The site on this bacterial YCII-related domain-containing protein poses a problem of mixed chemistry. Its helices carry leucines and aromatic rings among charged side chains, while the neighbouring strands and loop offer glycines, methionines and polar backbone. A binder has to cover the greasy surface without stranding the polar groups beside it.

Target sequence: MLYVLHAYDFTDEQALDRRLAARPHHFEGARQLKANGHFVMGGALLSPEGTMIGSMMVVDFEHEQALRQWLDAEPYVTGQVWEKIDIKPFRQADI

Starting minibinder, 87 residues: DDDFDEAVERMSLEQLQALAQRLFARVPEARFAAMIEKQGDPELAARMLRFYLRRYGRRIANGEMSEEEKERVARHIRAQLDPDNAF

Co-folded model of the target and the binder:
């Protein structure tokens, strides 16, 4: 099952520092997801001015419980980088 | 000590780049100028350099970091400054 995540960063003055501290672990986790076939796509969410405000991911997990176990260990979650995470089951259009 | 961290916090982008050049002398991976220009956001680049120089800079200045570790840190900082590596 595909899931789409829209994650939005905290906006306090220390939020960028927390992102920078967590980012090496976040990228290692994403490489592991890709190697295991769980990562479909992802990237930065931008403001209209081009500043990073969050992240988007499309991931493939067998069920929601497996996704939640992964997410609980996500470095941007444990490092308090992402304030709000919206998760939806996702079906890709065939075009 | 805390004086190093406070000094870094007050530096301009130009001063941060000069400090990085001095601390990472003889480390080719520490040529951050191309990534900073590519990013096109000097305020963001300054905040990022302040973060990394506060994190690693005292150890480098005090001679507490091996050349191999300096190379690894420089590659890490350069990768983080690259706007194509945003995520």
């Amino acid at each position: 099952m595909l899931y789409v995540l829209h994650a939005y960063d905290f906006t306090d003055e220390q939020a960028l520092d927390r992102r920078l501290a967590a980012r090496p672990h976040h990228f290692e986790g994403a490489r592991q997801l890709k190697a295991n076939g769980h990562f479909v796509m992802g990237g930065a969410l931008l403001s209209p001015e081009g500043t990073m405000i969050g992240s988007m991911m499309v991931v493939d997990f067998e069920h929601e419980q497996a996704l939640r176990q992964w997410l609980d260990a996500e470095p941007y979650v444990t490092g308090q980088v992402w304030e709000k995470i919206d998760i939806k089951p996702f079906r890709q259009a065939d075009i | 000590d805390d004086d190093f961290d406070e000094a870094v916090e007050r530096m301009s982008l130009e001063q941060l780049q000069a400090l990085a050049q001095r601390l990472f002398a003889r480390v080719p991976e520490a040529r951050f100028a191309a990534m900073i220009e590519k990013q096109g956001d000097p305020e963001l680049a300054a905040r990022m350099l302040r973060f990394y120089l506060r994190r690693y800079g005292r150890r480098i200045a005090n001679g507490e970091m091996s050349e191999e570790e300096k190379e690894r840190v420089a590659r890490h900082i350069r990768a983080q400054l690259d706007p194509d590596n945003a995520f």

Structures and outcomes alike are computed, not measured, with each effect drawn from a comparison of predicted interfaces.

At the start, the binder's fourth helix lays R47, M48 and F51 across target L16, D17, L20 and A21. From its fifth helix, H76 meets target P24 and Q80 hydrogen-bonds to target R23. The binder's tail also holds R23, through the backbone of N85, and ends in F87, which lies between the target's helices and strands.

## Variant 1

D41N+K70A+A86Y is predicted to bind far better than the start and becomes the working design. In the binder's tail, A86 only grazes the target, whereas the larger Y86 rests against target L46 and M52. Loop residue N41 gains a hydrogen bond to the backbone of target E49, an acidic neighbour that may suit an amide better than a carboxylate. Binder position 70, in helix 5, has no lasting contact either way. Elsewhere, binder L44 reaches target T51 and F87 reaches target A30. The swaps arrive together, so none can claim the gain.

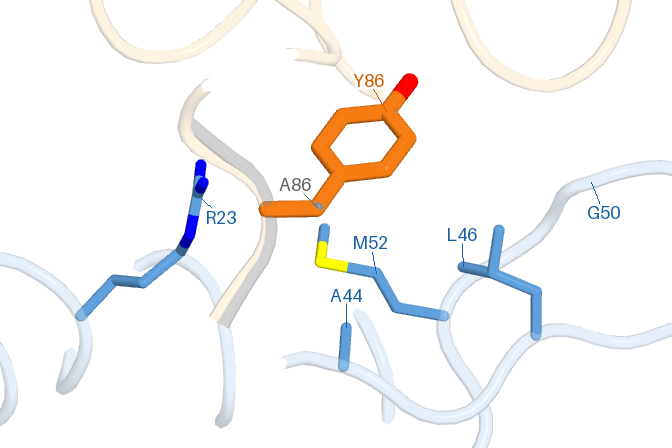
Binder A86Y, with the old side chain gray and the new one orange, beside target R23, A44, L46, G50 and M52 in blue. Throughout, dashed lines are the polar contacts of just the one model drawn; the text counts only contacts that most of the models share.

## Variant 2

Y52V+R54K+F87Y underperforms the working design badly in silico. Binder F87 normally sits among target H26, F27, A30, F39, G42, G43 and M57, a largely nonpolar pocket that may have no room for a hydroxyl. In helix 4, Y52 only brushes target L20 and R54 has no regular partner. The variant cannot be placed reliably, so blaming the pocket is an inference.

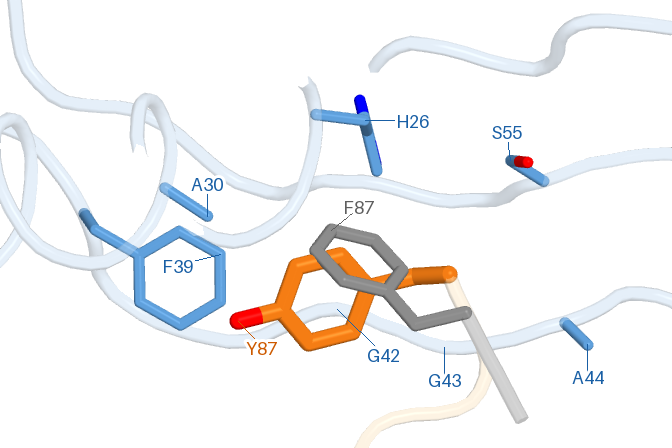
Binder F87Y with target H26, A30, F39, G42 and G43.

## Variant 3

With L44Y alone, predicted affinity is much lower. The leucine, in binder helix 4, leans on target T51, and the tyrosine version finds no dependable binding mode. A bulkier ring could be awkward in this background, but no new contacts are available to test that idea.

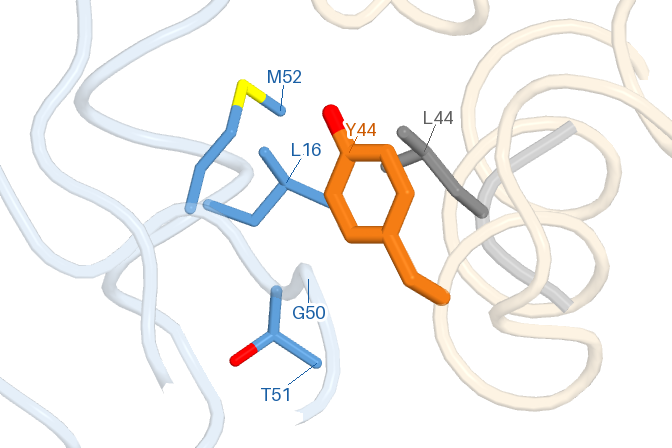
Binder L44Y with target L16, G50, T51 and M52.

## Variant 4

N41K+Q80Y+F87I is expected to reduce affinity sharply. It removes the binder amides that hydrogen-bond to target E49 and R23, and replaces the pocket's flat ring with a shorter, branched side chain. Any of these could hurt, and the modelled complex is too uncertain to separate them.

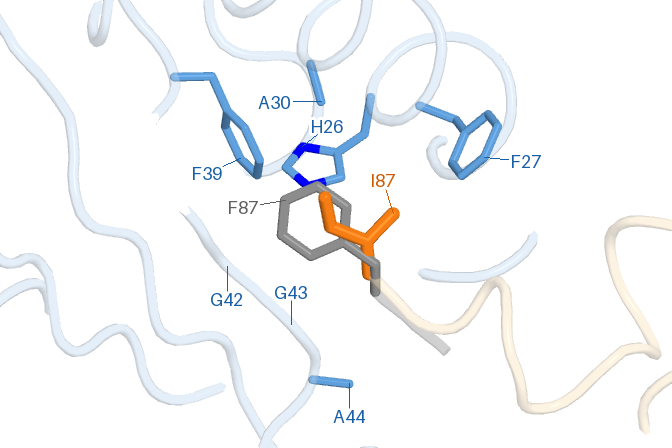
Binder F87I with target H26, F27, A30 and F39.

## Variant 5

R47Q+F51I+F87Q is predicted to bind far worse. In the working design, R47 lies along target L16 and hydrogen-bonds to the backbone of target E13, while F51 covers target D17, L20 and A21. The new geometry is unresolved, but shrinking both while offering the pocket a polar glutamine plausibly weakens helix and tail at once.

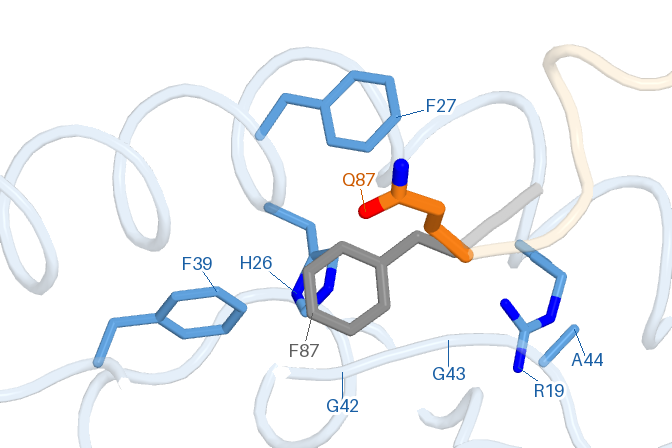
Binder F87Q with target R19, H26, F27 and F39.

## Variant 6

For L44E+F51W+Y86V, computed affinity falls steeply. Glutamate puts a charge where leucine meets target T51, tryptophan needs more room over target L20, and valine probably lacks tyrosine's reach toward target L46. These are chemical guesses, since no trustworthy arrangement emerges.

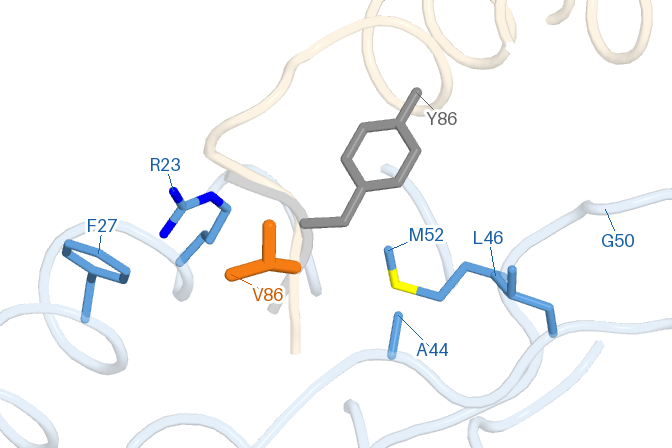
Binder Y86V with target R23, F27, A44, L46 and M52.

## Variant 7

A33R+H76I+Y86A underperforms by a wide margin in silico. Binder A33, in helix 3, has no stable target contact, and H76 only skims target P24. Taking the Y86 ring away from target L46 and M52 is the most visible cost, though without a credible complex the other swaps remain suspects.

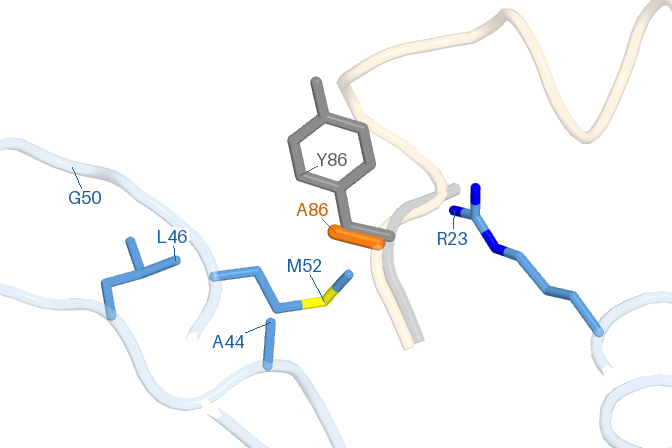
Binder Y86A with target R23, A44, L46, G50 and M52.

## Variant 8

M48D+R55F+F87S has far lower predicted affinity. Aspartate is a poor substitute for the methionine lying against target L20, and serine would leave most of the aromatic pocket empty. Binder R55, in helix 4, has no consistent partner to lose. The variant's placement is doubtful, but lost hydrophobic burial is a reasonable explanation.

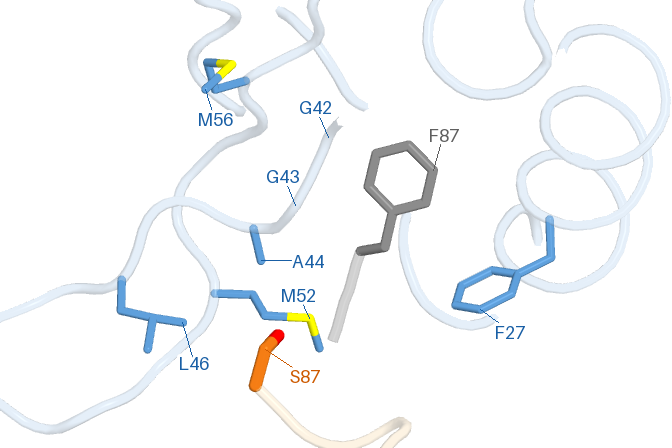
Binder F87S, laid onto the earlier design's pose, with target F27, G42, G43 and A44.

## Variant 9

L44N+M48S+F51N is expected to bind much more weakly. All three swaps turn the nonpolar face of binder helix 4 polar, where it had covered target T51, L20 and A21. Small polar groups should gain little by leaving water for that surface, which may be why no convincing complex forms.

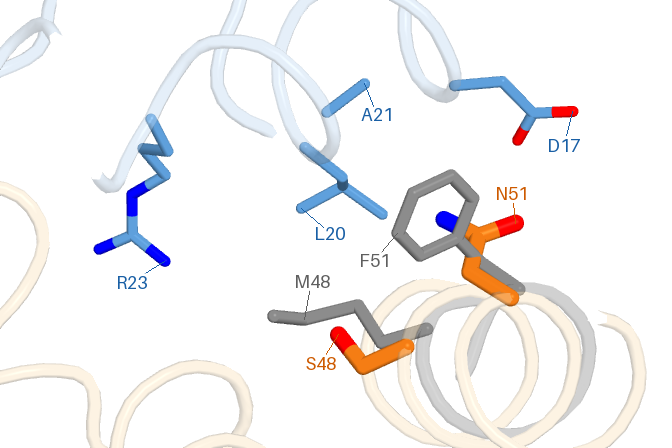
Binder F51N and M48S, laid onto the earlier design's pose, with target D17, L20, A21 and R23.

## Variant 10

Q17R+A33R+L44Y outperforms the working design in silico and takes its place. Y44 keeps leucine's contact with target T51, extends to target L16 and M52, and hydrogen-bonds to the M52 backbone. Tyrosine seems suited to this mix of greasy side chains and exposed main chain. Binder R54 gains a salt bridge to target D17 and the F87 backbone bonds to target R19, although Y86 slips off target L46.

L44Y alone fared very poorly, so its effect depends on context. Neither new arginine, in binder helices 2 and 3, steadily touches the target, and the contacts do not explain the reversal.

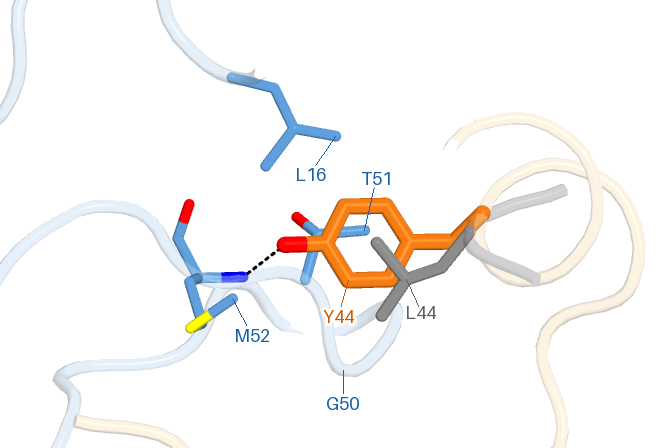
Binder L44Y with target L16, G50, T51 and M52.

## Variant 11

R22E+R75D+N85L is predicted to bind worse. In the tail, L85 keeps the hydrogen bond to target R23, as a backbone interaction can, but F87 loses its bond to target R19. The charge reversals in binder helices 2 and 5 make no persistent contact. They might disfavor an already acidic target from a distance, though the leucine could equally be responsible.

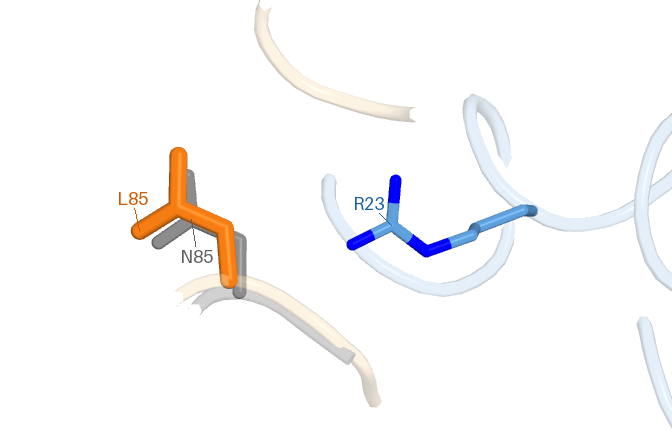
Binder N85L with target R23.

## Variant 12

R78M is expected to enhance affinity, and the working design adopts it. Neither side chain at this helix 5 position engages the target. Elsewhere, binder Y52 settles against target L20 and Y86 regains target L46, while H76 leaves target P24 and F87 gives up its bond to target R19. The benefit appears indirect, perhaps a small change in how the binder seats itself.

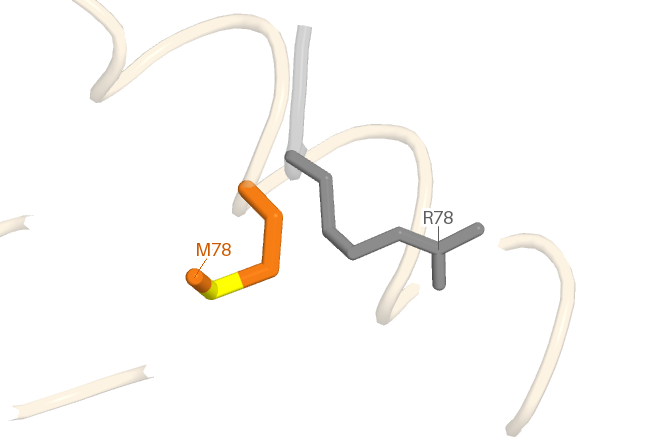
Binder R78M, with no target residue close enough to be drawn.

## Variant 13

With D3E+Y52F+N85L, predicted affinity is far lower. Binder D3, in helix 1, has no regular target partner, Y52 touches target L20, and N85 holds target R23 through its backbone. These contacts look as though they could survive, yet the complex cannot be modelled with confidence, so the size of the loss is unexplained. N85L recurs from variant 11, which is suggestive but does not isolate it.

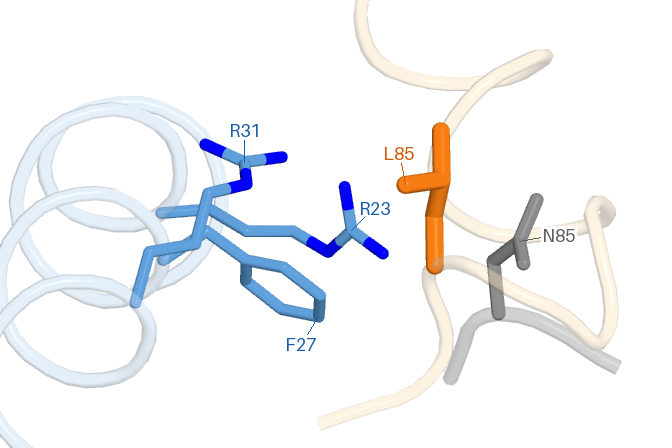
Binder N85L with target R23, F27 and R31.

## Variant 14

N41S+Y44M+Y52K underperforms heavily in silico. Serine may be too short to reach the backbone of target E49, methionine lacks a hydroxyl for the backbone of target M52, and lysine brings charge beside target L20. The binder probably loses its hold on the target loop, though its new position is unclear.

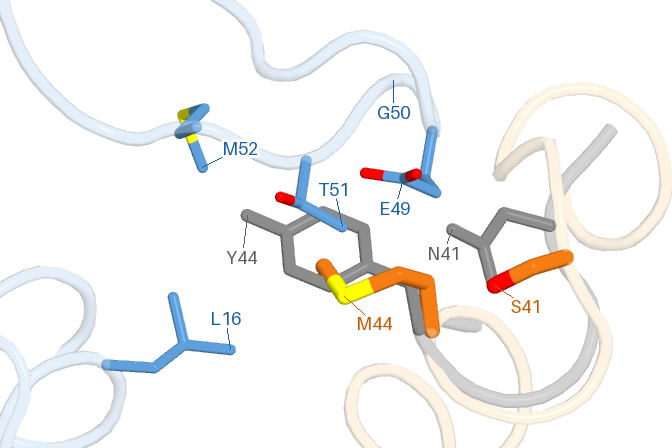
Binder Y44M and N41S, laid onto the earlier design's pose, with target L16, E49, T51 and M52.

## Variant 15

Y86A on its own is predicted to bind worse. Alanine preserves the main-chain hydrogen bond that Y86 now makes with target A44 and still touches target M52, but it no longer reaches target L46. The salt bridge from binder R54 to target D17 also goes. This single swap shows that the tyrosine side chain contributes, probably by covering nonpolar strand surface.

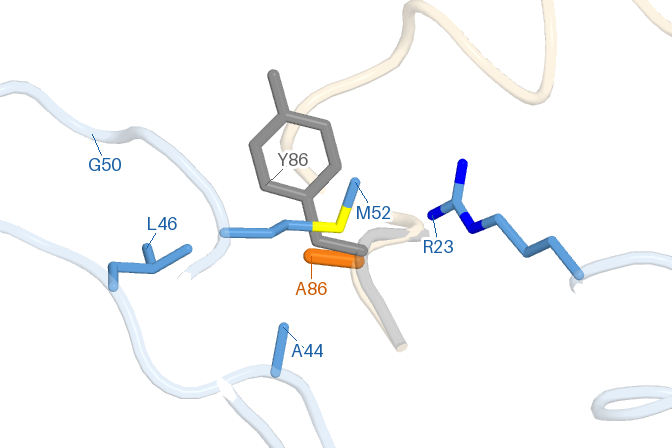
Binder Y86A with target R23, A44, L46, G50 and M52.

## Variant 16

F87H is expected to reduce affinity. Histidine stays against target H26, F27 and G43 and adds a hydrogen bond to H26, while its backbone keeps target Y76 and trades target R23 for R19. Contact with target A30, F39, G42 and M57 is lost. The new polar bond apparently cannot repay a less completely filled pocket.

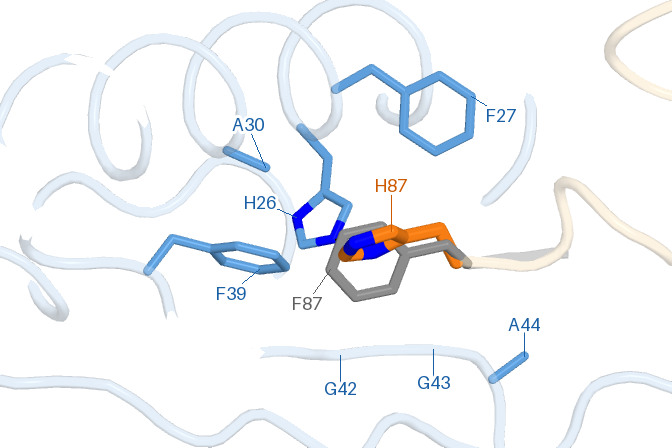
Binder H87, from F87H, with target H26, F27, A30, F39, G42 and G43.

## The resulting design

The best design overall is variant 12, which carries Q17R+A33R+D41N+L44Y+K70A+R78M+A86Y. It is predicted to bind far better than the start, and its interface is modelled with confidence.

Final sequence: DDDFDEAVERMSLEQLRALAQRLFARVPEARFRAMIEKQGNPEYAARMLRFYLRRYGRRIANGEMSEEEAERVARHIMAQLDPDNYF

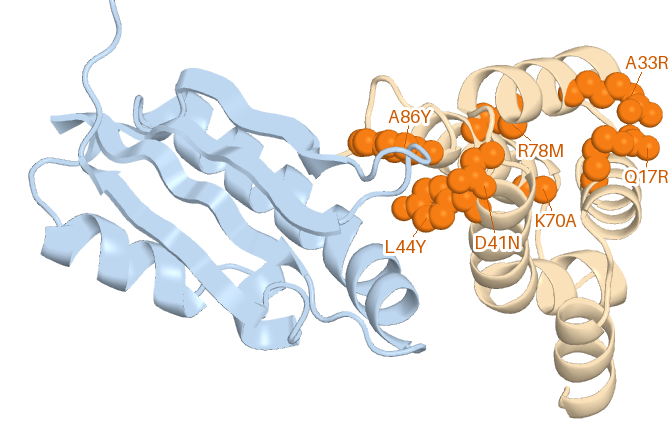
The final complex, with the target pale blue, the binder pale orange and side chains that differ from the start as orange spheres.

## What this target wants

The predictions favor an aromatic binder tail, with F87 filling the pocket around target F27, F39 and M57, and Y86 covering target L46 and M52. Single swaps support both choices. Hydrogen bonds from the tail's backbone to target R23, A44 and Y76, and from binder Q80 to R23, help position it.

Along binder helix 4, they favor large hydrophobic side chains (M48, F51 and Y52) around target L20, with R47 and R54 pairing with target D17. At the target loop, the preferred design offers an amide at binder position 41 and a tyrosine at 44, both bonding to backbone. This evidence comes mostly from combined swaps, and Y44 is favored only in the company of binder R17 and R33.

The predictions argue against smaller or more polar replacements for binder F87, against even an added hydroxyl there, and against trimming Y86 or making the hydrophobic face of helix 4 polar. N85L also deserves caution. Positions outside the interface still count, since methionine is favored over arginine at binder position 78 without any lasting contact of its own.